Mutations in a minibinder designed against MmcQ

The target was the MmcQ protein from Pseudomonadota.

Target sequence: MDRQTLLDYVARRYLTVPEYPWRKHPDYAVLRHRGSGKWYAVLMDVSAAKLGLAGSANVPLANIKAAPDLVQLLRVQTGFLPAYHMNKTHWLSVRLDGSADAETVKALLDGSFALTQAV

Starting binder sequence, 81 residues: RERERERERERERNEAEIIWKSGTAKILIYVLRVLRAESSSSSVSGSKKKEIKLLMKNLRRKLRKVKKEIAKIMEELKKLQ

Computed backbone of the complex, before any changes:
Amino acid sequence: MDRQTLLDYVARRYLTVPEYPWRKHPDYAVLRHRGSGKWYAVLMDVSAAKLGLAGSANVPLANIKAAPDLVQLLRVQTGFLPAYHMNKTHWLSVRLDGSADAETVKALLDGSFALTQAV
Amino acid sequence: RERERERERERERNEAEIIWKSGTAKILIYVLRVLRAESSSSSVSGSKKKEIKLLMKNLRRKLRKVKKEIAKIMEELKKLQ
């Protein structure tokens, strides 16, 4: 899964238009519900060093909300990390460099959108 | 009119629940596939294989439960149509 594929998916499926609220990080995006404004994903670009990974390159990430037991299950799988800068119980980081299973990422996005849509 | 709004809210809650439970099922299936491949690897110790197989048993149980929950909610949606 990569960043553009993720953006295409949420645009087609949820009609999400990404928002860029951070001036110091112009490529960081918030994906939110149109009505409630609740966040269901955050896109960012984080140095490998800050993630405890080898190399000097930035890693494109998505933070996605998920049930705590799914977070625990996935955080040790290839392409997934403990949430960067967000609550590590309810959020999970996904690498957008092709390493994460695309169908799993789509399922996570669907779940996050549904969880944050609830009244 | 009040009953119609309440039925619509209940339908929406049920639809959202099906989506996130279906996502959970897909993720469980994916992780089970990864663990099955790992448990078959000759480079993995026997004690590690036993640990993986116990985890797989627990995840299969969770998958069966989630599938039953989805089916139950789908029947409830039929009643709301």
């Amino acid at each position: 899964m990569d960043r553009q594929t993720l953006l295409d998916y949420v645009a087609r499926r949820y009609l999400t238009v990404p928002e860029y609220p951070w001036r110091k990080h112009p490529d960081y995006a918030v994906l939110r519900h149109r009505g409630s404004g609740k966040w269901y994903a955050v896109l960012m670009d984080v140095s490998a060093a800050k993630l405890g990974l080898a190399g000097s390159a930035n890693v494109p990430l998505a933070n996605i909300k998920a049930a705590p037991d799914l977070v625990q299950l996935l955080r040790v799988q290839t392409g997934f990390l403990p949430a960067y800068h967000m609550n590590k119980t309810h959020w999970l980081s996904v690498r957008l460099d092709g390493s994460a299973d695309a169908e799993t990422v789509k399922a996570l996005l669907d779940g996050s959108f549904a969880l944050t849509q609830a009244v | 009119r009040e009953r119609e709004r309440e039925r619509e809210r209940e339908r929406e809650r049920n639809e959202a629940e099906i989506i996130w439970k279906s996502g959970t099922a897909k993720i469980l299936i994916y992780v089970l596939r990864v663990l099955r491949a790992e448990s078959s690897s000759s480079s993995v110790s026997g004690s590690k294989k036993k640990e993986i197989k116990l985890l797989m048993k627990n995840l299969r149980r969770k998958l069966r439960k989630v599938k039953k929950e989805i089916a139950k909610i789908m029947e409830e949606l039929k009643k709301l149509q």

All structures and binding outcomes described here were computed, and none was measured in an experiment.

Candidate 1. Mutating Gly23 to Ala, in the binder's first helix, made the design far more likely to bind, by the model. The glycine had only grazed target Ala107, whereas the alanine packed against it. The added methyl group probably filled a small space against the target helix, and alanine also favors helical structure more than glycine does. This candidate became the parent sequence.

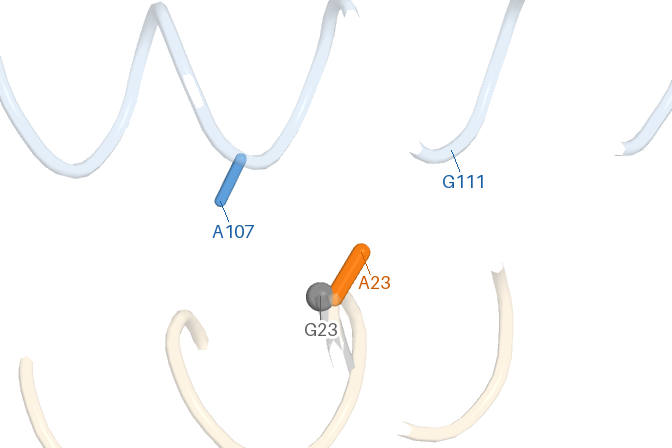
Gly23 to Ala beside target Ala107 and Gly111, with the old side chain in gray, the new one in orange and target residues in blue. These views use one predicted model apiece and draw its polar contacts as dashes; some don't hold up in repeat predictions, and the text doesn't count them.

Candidate 2. With Ala16 to Gly, Leu28 to Arg, Tyr30 to Arg and Val31 to Glu, all in the first helix, the model rated binding far less likely. No reliable bound structure emerged. In the parent, Tyr30 had rested on target Asp101 and Thr104, Val31 had packed on target Leu73, and Ala16 and Leu28 had made only marginal contacts. Placing charges at the two positions facing that leucine may have been costly, though no mutation was tested separately.

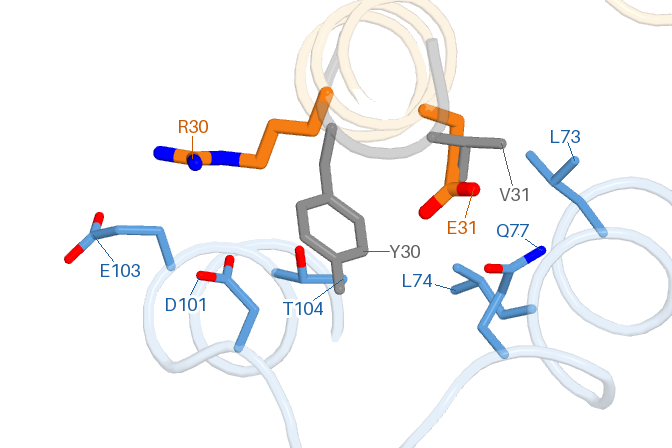
Tyr30 to Arg and Val31 to Glu, with target Leu73, Leu74, Gln77, Asp101, Glu103 and Thr104.

Candidate 3. Tyr30 to Phe left the design about as likely to bind, by the model. The ring kept its contacts with target Asp101 and Thr104 and also reached Leu74 and Gln77, while binder Val31 lost its packing on target Leu73. The tyrosine hydroxyl thus appeared dispensable, and the gains and the loss may have cancelled. The parent sequence kept Tyr30.

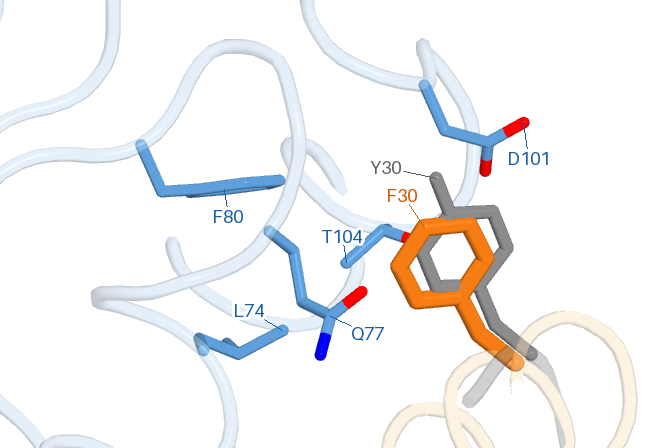
Tyr30 to Phe among target Leu74, Gln77, Phe80, Asp101 and Thr104.

Candidate 4. Ile27 to Lys, Tyr30 to Asp, Leu59 to Ala and Lys62 to Glu gave a design predicted to be far less likely to bind. The model could not place it with confidence. Binder Ile27 had sat among target Leu70, Leu74, Ala107 and Leu108, a nonpolar cluster poorly suited to a charge. In the binder's second helix, Leu59 had packed on target Leu73, and Lys62 had formed a salt bridge with target Asp69, which a glutamate would be expected to repel. Any of these changes, or the loss of the ring at position 30, could have contributed.

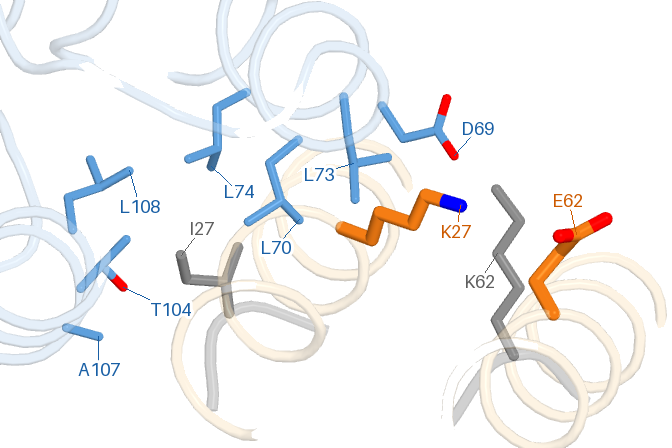
Ile27 to Lys and Lys62 to Glu, overlaid on the parent's pose, with target Asp69, Leu70, Leu74, Ala107 and Leu108.

Candidate 5. After Ile19 to Phe, Ala23 to Lys, Lys26 to Arg and Lys62 to Arg, binding was far less likely, by the model. The position of the binder became uncertain. Its Ile19 had lain against target Asp110 and Ala114, and its Ala23 and Lys26 against target Ala107. Both arginines preserved a positive charge, so crowding of the target helix by the larger side chains at 19 and 23 seemed the more plausible cause.

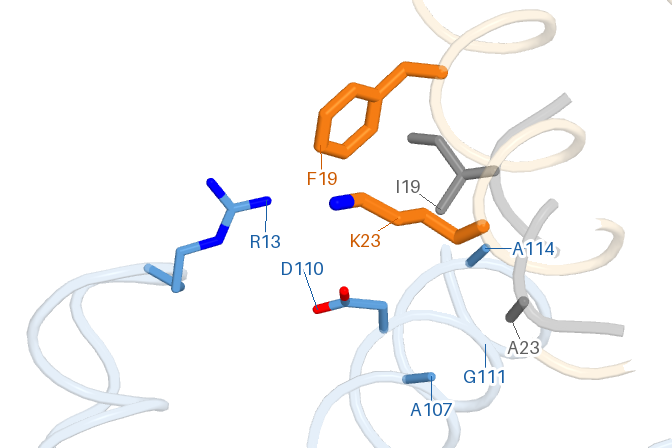
Ala23 to Lys and Ile19 to Phe, with the target's Arg13, Ala107, Asp110, Gly111 and Ala114.

Candidate 6. Trp20 to Tyr, Ala23 to Met, Tyr30 to Asn and Leu59 to Phe made the design far less likely to bind, by the model. The binder shifted on the target. Its Tyr20 and Asn30 formed hydrogen bonds to the backbone of target Ala67 and Glu103, respectively, and its Arg33 gained a salt bridge with target Asp101. However, Met23 lay on target Asp110 and Gly111 instead of Ala107, binder Ile19 left target Asp110 and Ala114, and binder Thr24 left target Leu70. The new polar contacts apparently did not compensate for the original close fit.

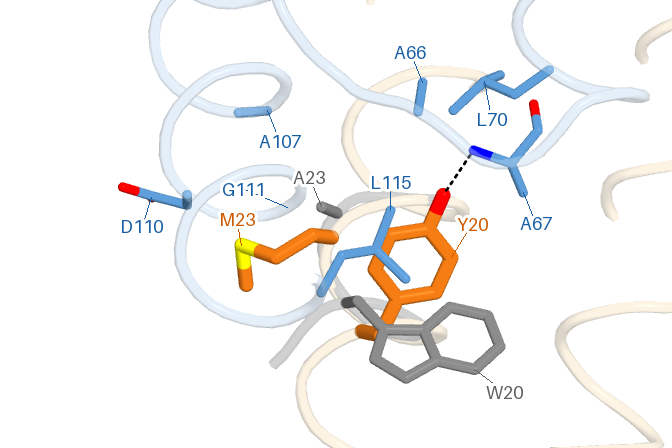
Trp20 to Tyr and Ala23 to Met, with target Ala67, Leu70, Ala107, Asp110, Gly111 and Leu115.

Candidate 7. The model judged a design carrying Ala16 to Arg, Ala23 to Glu, Val31 to Leu and Leu59 to Phe far less likely to bind. It found no dependable binding arrangement. Glutamate put a larger, charged side chain where binder Ala23 had met target Ala107, near the acidic Asp110, which may have been unfavorable. Binder positions 31 and 59, both previously packed on target Leu73, also grew, so the cause could not be assigned.

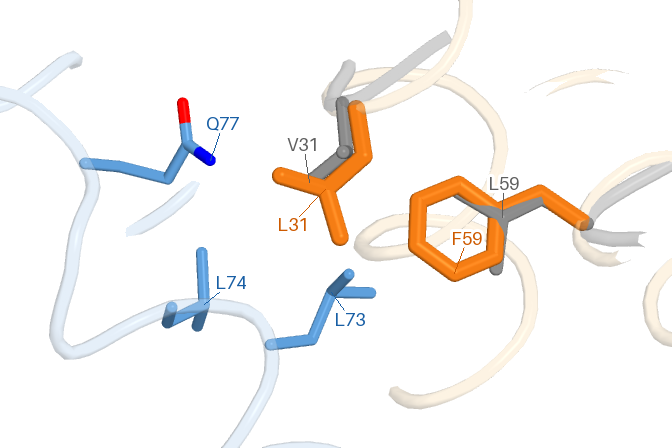
Val31 to Leu and Leu59 to Phe, overlaid on the parent's pose, with target Leu73, Leu74 and Gln77.

Candidate 8. Trp20 to Glu, Lys26 to Leu, Ile27 to Val and Val31 to Trp left the design far less likely to bind, by the model. No trustworthy complex was obtained. Binder Trp20 had covered target Gly111, Ala114 and Leu115, a nonpolar surface that glutamate would be expected to cover poorly. Shortening Ile27 and adding bulk at position 31, which had faced target Leu73, may have further disturbed the fit.

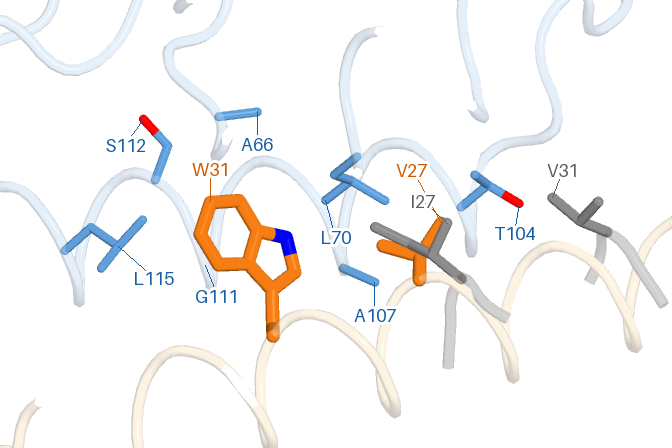
Ile27 to Val and Val31 to Trp, with target Ala66, Leu70, Thr104, Ala107, Gly111 and Leu115.

Candidate 9. Ala16 to Gly, Ile19 to Ser, Val34 to Leu and Leu59 to Asp were combined, and modelled binding became far less likely. The binder had no well-defined placement. Aspartate brought a charge to the position that had packed on target Leu73, and serine replaced the hydrocarbon that had met target Asp110 and Ala114. Glycine and serine might also have weakened the binder's first helix. Its Val34 had only brushed target Gln77.

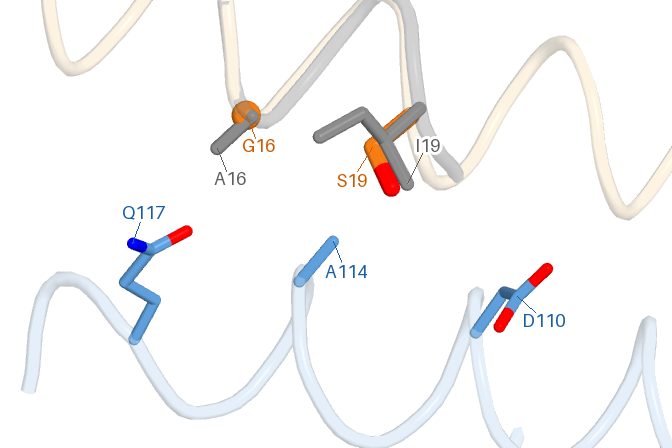
Ile19 to Ser and Ala16 to Gly, overlaid on the parent's pose, with target Asp110, Ala114 and Gln117.

Candidate 10. Arg36 to Thr, in the binder's first helix, made the design neither more nor less likely to bind, by the model. Neither side chain made a lasting contact with the target, consistent with a position outside the interface. The mutation was not retained.

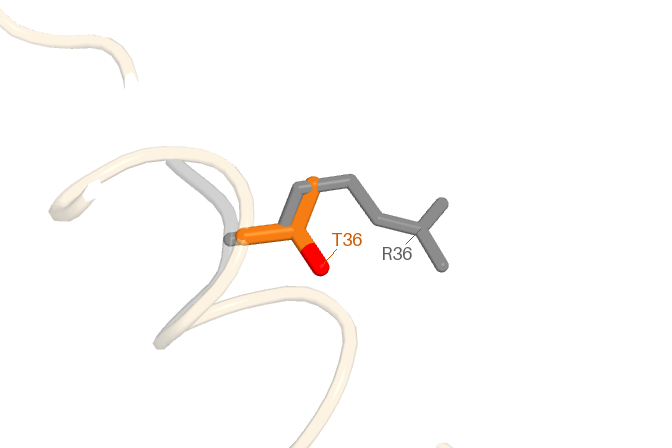
Arg36 to Thr, with no target residue near enough to be drawn.

Candidate 11. With Ile19 to Val, Ala23 to Phe, Thr24 to Val and Tyr30 to Ile, the design was far less likely to bind, by the model. The prediction did not settle on a convincing complex. All four new side chains were nonpolar, which suggested that shape mattered as well as hydrophobicity. Phenylalanine may have been too large for the space beside target Ala107, and isoleucine may have been a poor substitute for the ring on target Asp101 and Thr104. The packing of binder Thr24 on target Leu70 could also have suffered.

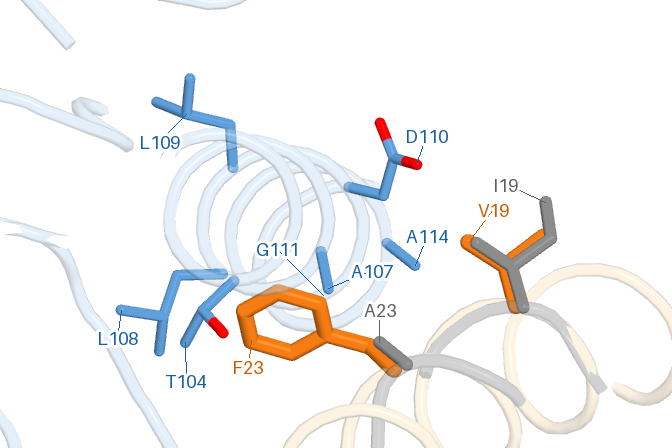
Ala23 to Phe and Ile19 to Val, overlaid on the parent's pose, with target Ala107, Leu108, Asp110, Gly111 and Ala114.

Candidate 12. Ala16 to Val, Ile19 to Ala, Tyr30 to Phe and Val44 to Ala made the design more likely to bind, by the model. Binder Ala16 had scarcely reached target Ala114 and Gln117, whereas Val16 packed on both and on Val119. Binder Phe30 added target Leu74, Gln77 and Phe80 to its existing contacts. Against this, Ala19 only skimmed target Ala114, binder Trp20 lost target Gly111, and binder Val31 lost target Leu73. Position 44, in a binder loop, stayed clear of the target. Wider packing at both ends of the contact surface may explain the gain, but Phe30 alone had been neutral in candidate 3, and no single mutation could be credited. All four entered the new parent sequence.

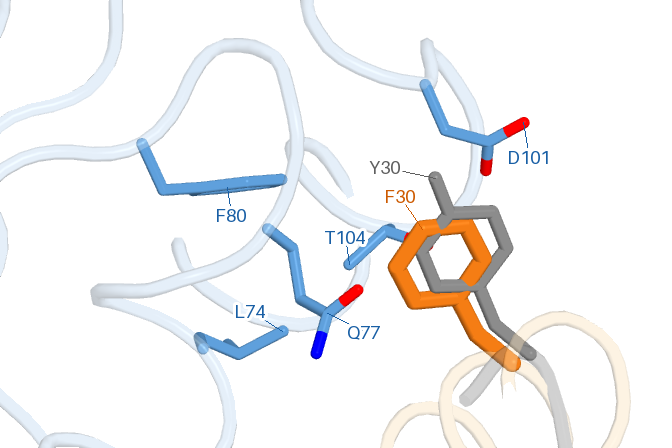
Tyr30 to Phe, with target Leu74, Gln77, Phe80, Asp101 and Thr104.

Candidate 13. Lys68 to Arg, in the binder's second helix, left the predicted likelihood of binding essentially unchanged. The mutation conserved the charge at a position that had no persistent target contact before or after. The parent sequence stayed as it was.

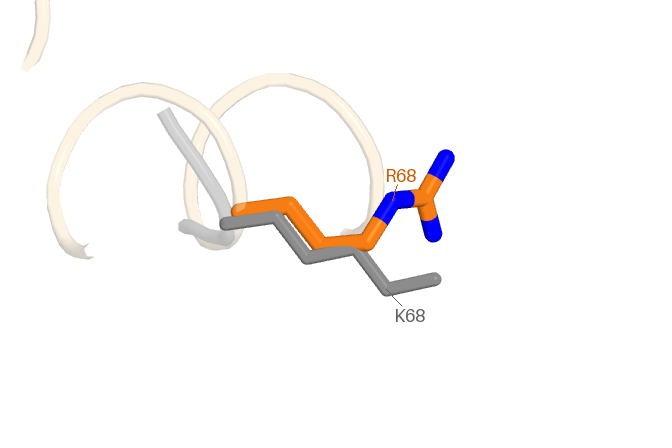
Lys68 to Arg, with no target residue within drawing range.

Candidate 14. Glu12 to Pro, Ile27 to Thr, Phe30 to Asp and Val34 to Tyr produced a design far less likely to bind, by the model. Its bound position could not be predicted reliably. Binder Ile27 and Phe30 had together covered target Leu70, Leu74, Phe80, Ala107 and Leu108, and smaller polar side chains probably suited that surface poorly. Binder Glu12 and Val34 had been peripheral, although proline could have distorted the first helix.

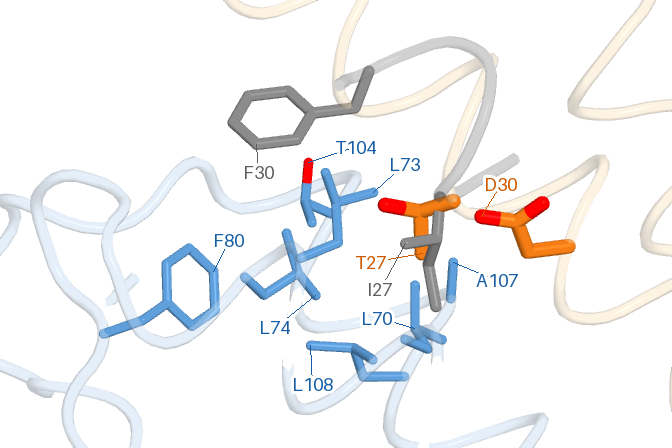
Ile27 to Thr and Phe30 to Asp, with target Leu70, Leu74, Phe80, Thr104, Ala107 and Leu108.

Candidate 15. Following Arg13 to Lys, Ser43 to Lys, Leu59 to Ala and Gln81 to Asp, the model found binding far less likely. Binder Lys13 packed on target Val119 as the arginine had, and loop positions 43 and 81 remained away from the target. Ala59, however, no longer reached target Leu73. That lost nonpolar contact was the most evident explanation, although the mutation was not tested alone.

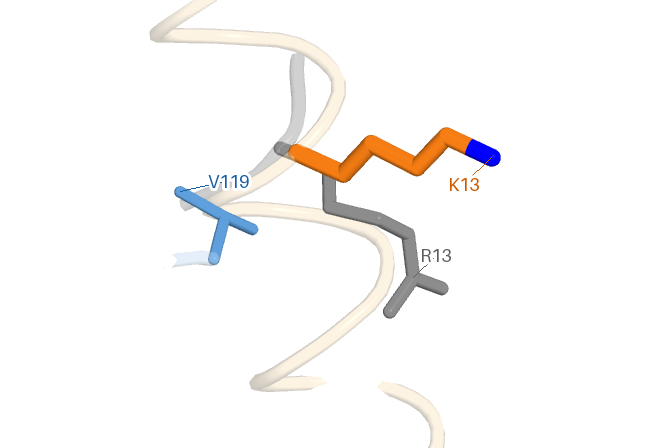
Arg13 to Lys in the binder, beside target Val119.

Candidate 16. Val16 to Ser, Lys26 to Gln, Ile27 to Val and Leu28 to Met made binding far less likely, by the model. Binder Ser16 traded packing on target Ala114, Gln117 and Val119 for a hydrogen bond to Gln117. Val27 kept the target's Leu70, Leu74 and Leu108 but lost Ala107, which Gln26 now only grazed, and position 28 remained marginal. Binder Arg13 also left target Val119, Phe30 left target Gln77, and the salt bridge from Lys62 to target Asp69 disappeared. Several modest losses appeared to have loosened the whole interface.

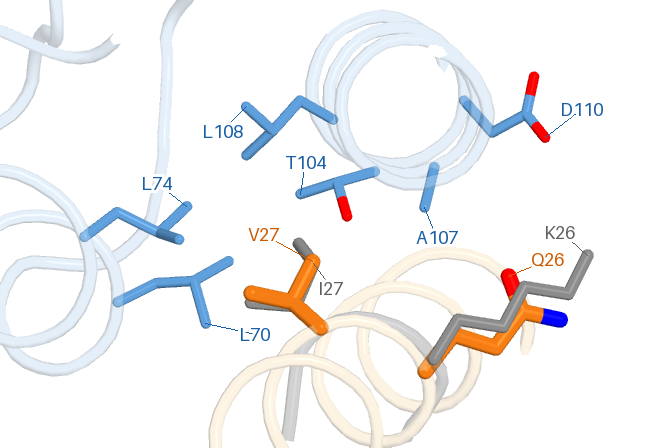
Ile27 to Val and Lys26 to Gln, with target Leu70, Leu74, Thr104, Ala107, Leu108 and Asp110.

Candidate 17. Glu17 to Ala, in the binder's first helix, gave a design about as likely to bind as the parent sequence, by the model. Neither residue engaged the target steadily. Neighboring binder Val16 lost its packing on target Val119, which suggested that this particular contact was not essential. The mutation was not kept.

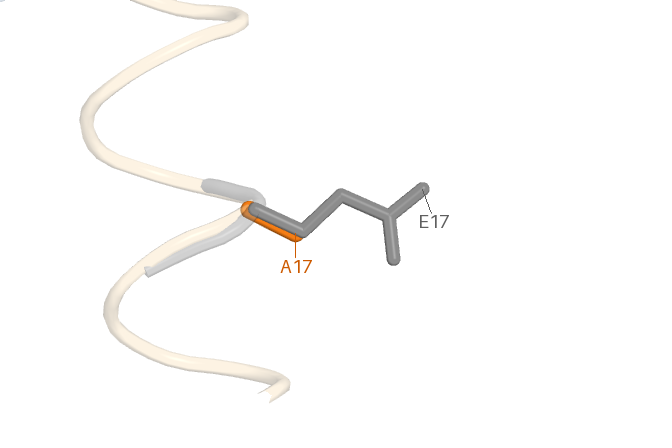
Glu17 to Ala, with no target residue close enough to appear.

Candidate 12 was the best design overall, carrying Ala16 to Val, Ile19 to Ala, Gly23 to Ala, Tyr30 to Phe and Val44 to Ala. By the model, it was far more likely to bind than the starting design, and its interface was predicted with confidence.

Final binder sequence: RERERERERERERNEVEIAWKSATAKILIFVLRVLRAESSSSSASGSKKKEIKLLMKNLRRKLRKVKKEIAKIMEELKKLQ

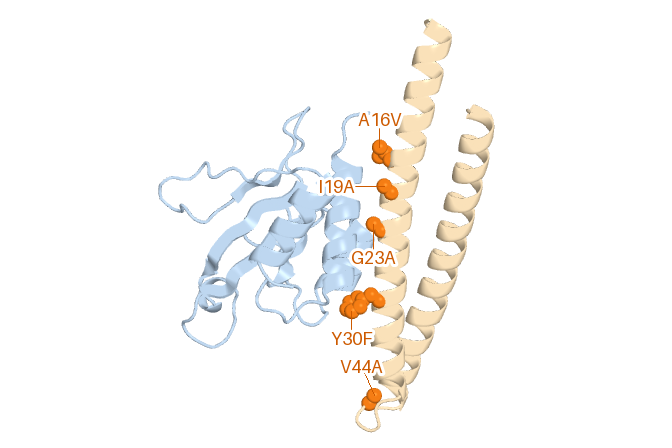
The final complex, with the target in pale blue, the binder in pale orange and side chains that differ from the start as orange spheres.

The predictions favored a closely fitted, mostly nonpolar face on the binder's first helix. The clearest preference was alanine over glycine at position 23, against target Ala107 and Asp110. Binder Ile27 occupied the cluster of target Leu70, Leu74, Ala107 and Leu108, flanked by binder Thr24 on target Leu70 and binder Lys26 on target Ala107. An aromatic ring was favored at position 30, where phenylalanine reached target Leu74, Gln77, Phe80, Asp101 and Thr104. Toward the other end, binder Trp20 covered target Ala114 and Leu115, while Val16 and Arg13 extended the contact toward the target's C-terminus. On the second helix, the model favored leucine at 59 against target Leu73 and a positive charge at 62 opposite target Asp69.

The predictions argued against anything larger than alanine at binder position 23, smaller or polar side chains at 27, and replacement of Trp20, Leu59 or the ring at 30. These cautions came from candidates with several mutations each, so they were less certain than the preference for alanine over glycine. New hydrogen bonds did not make up for lost packing, and single mutations at positions away from the target left predicted binding about the same.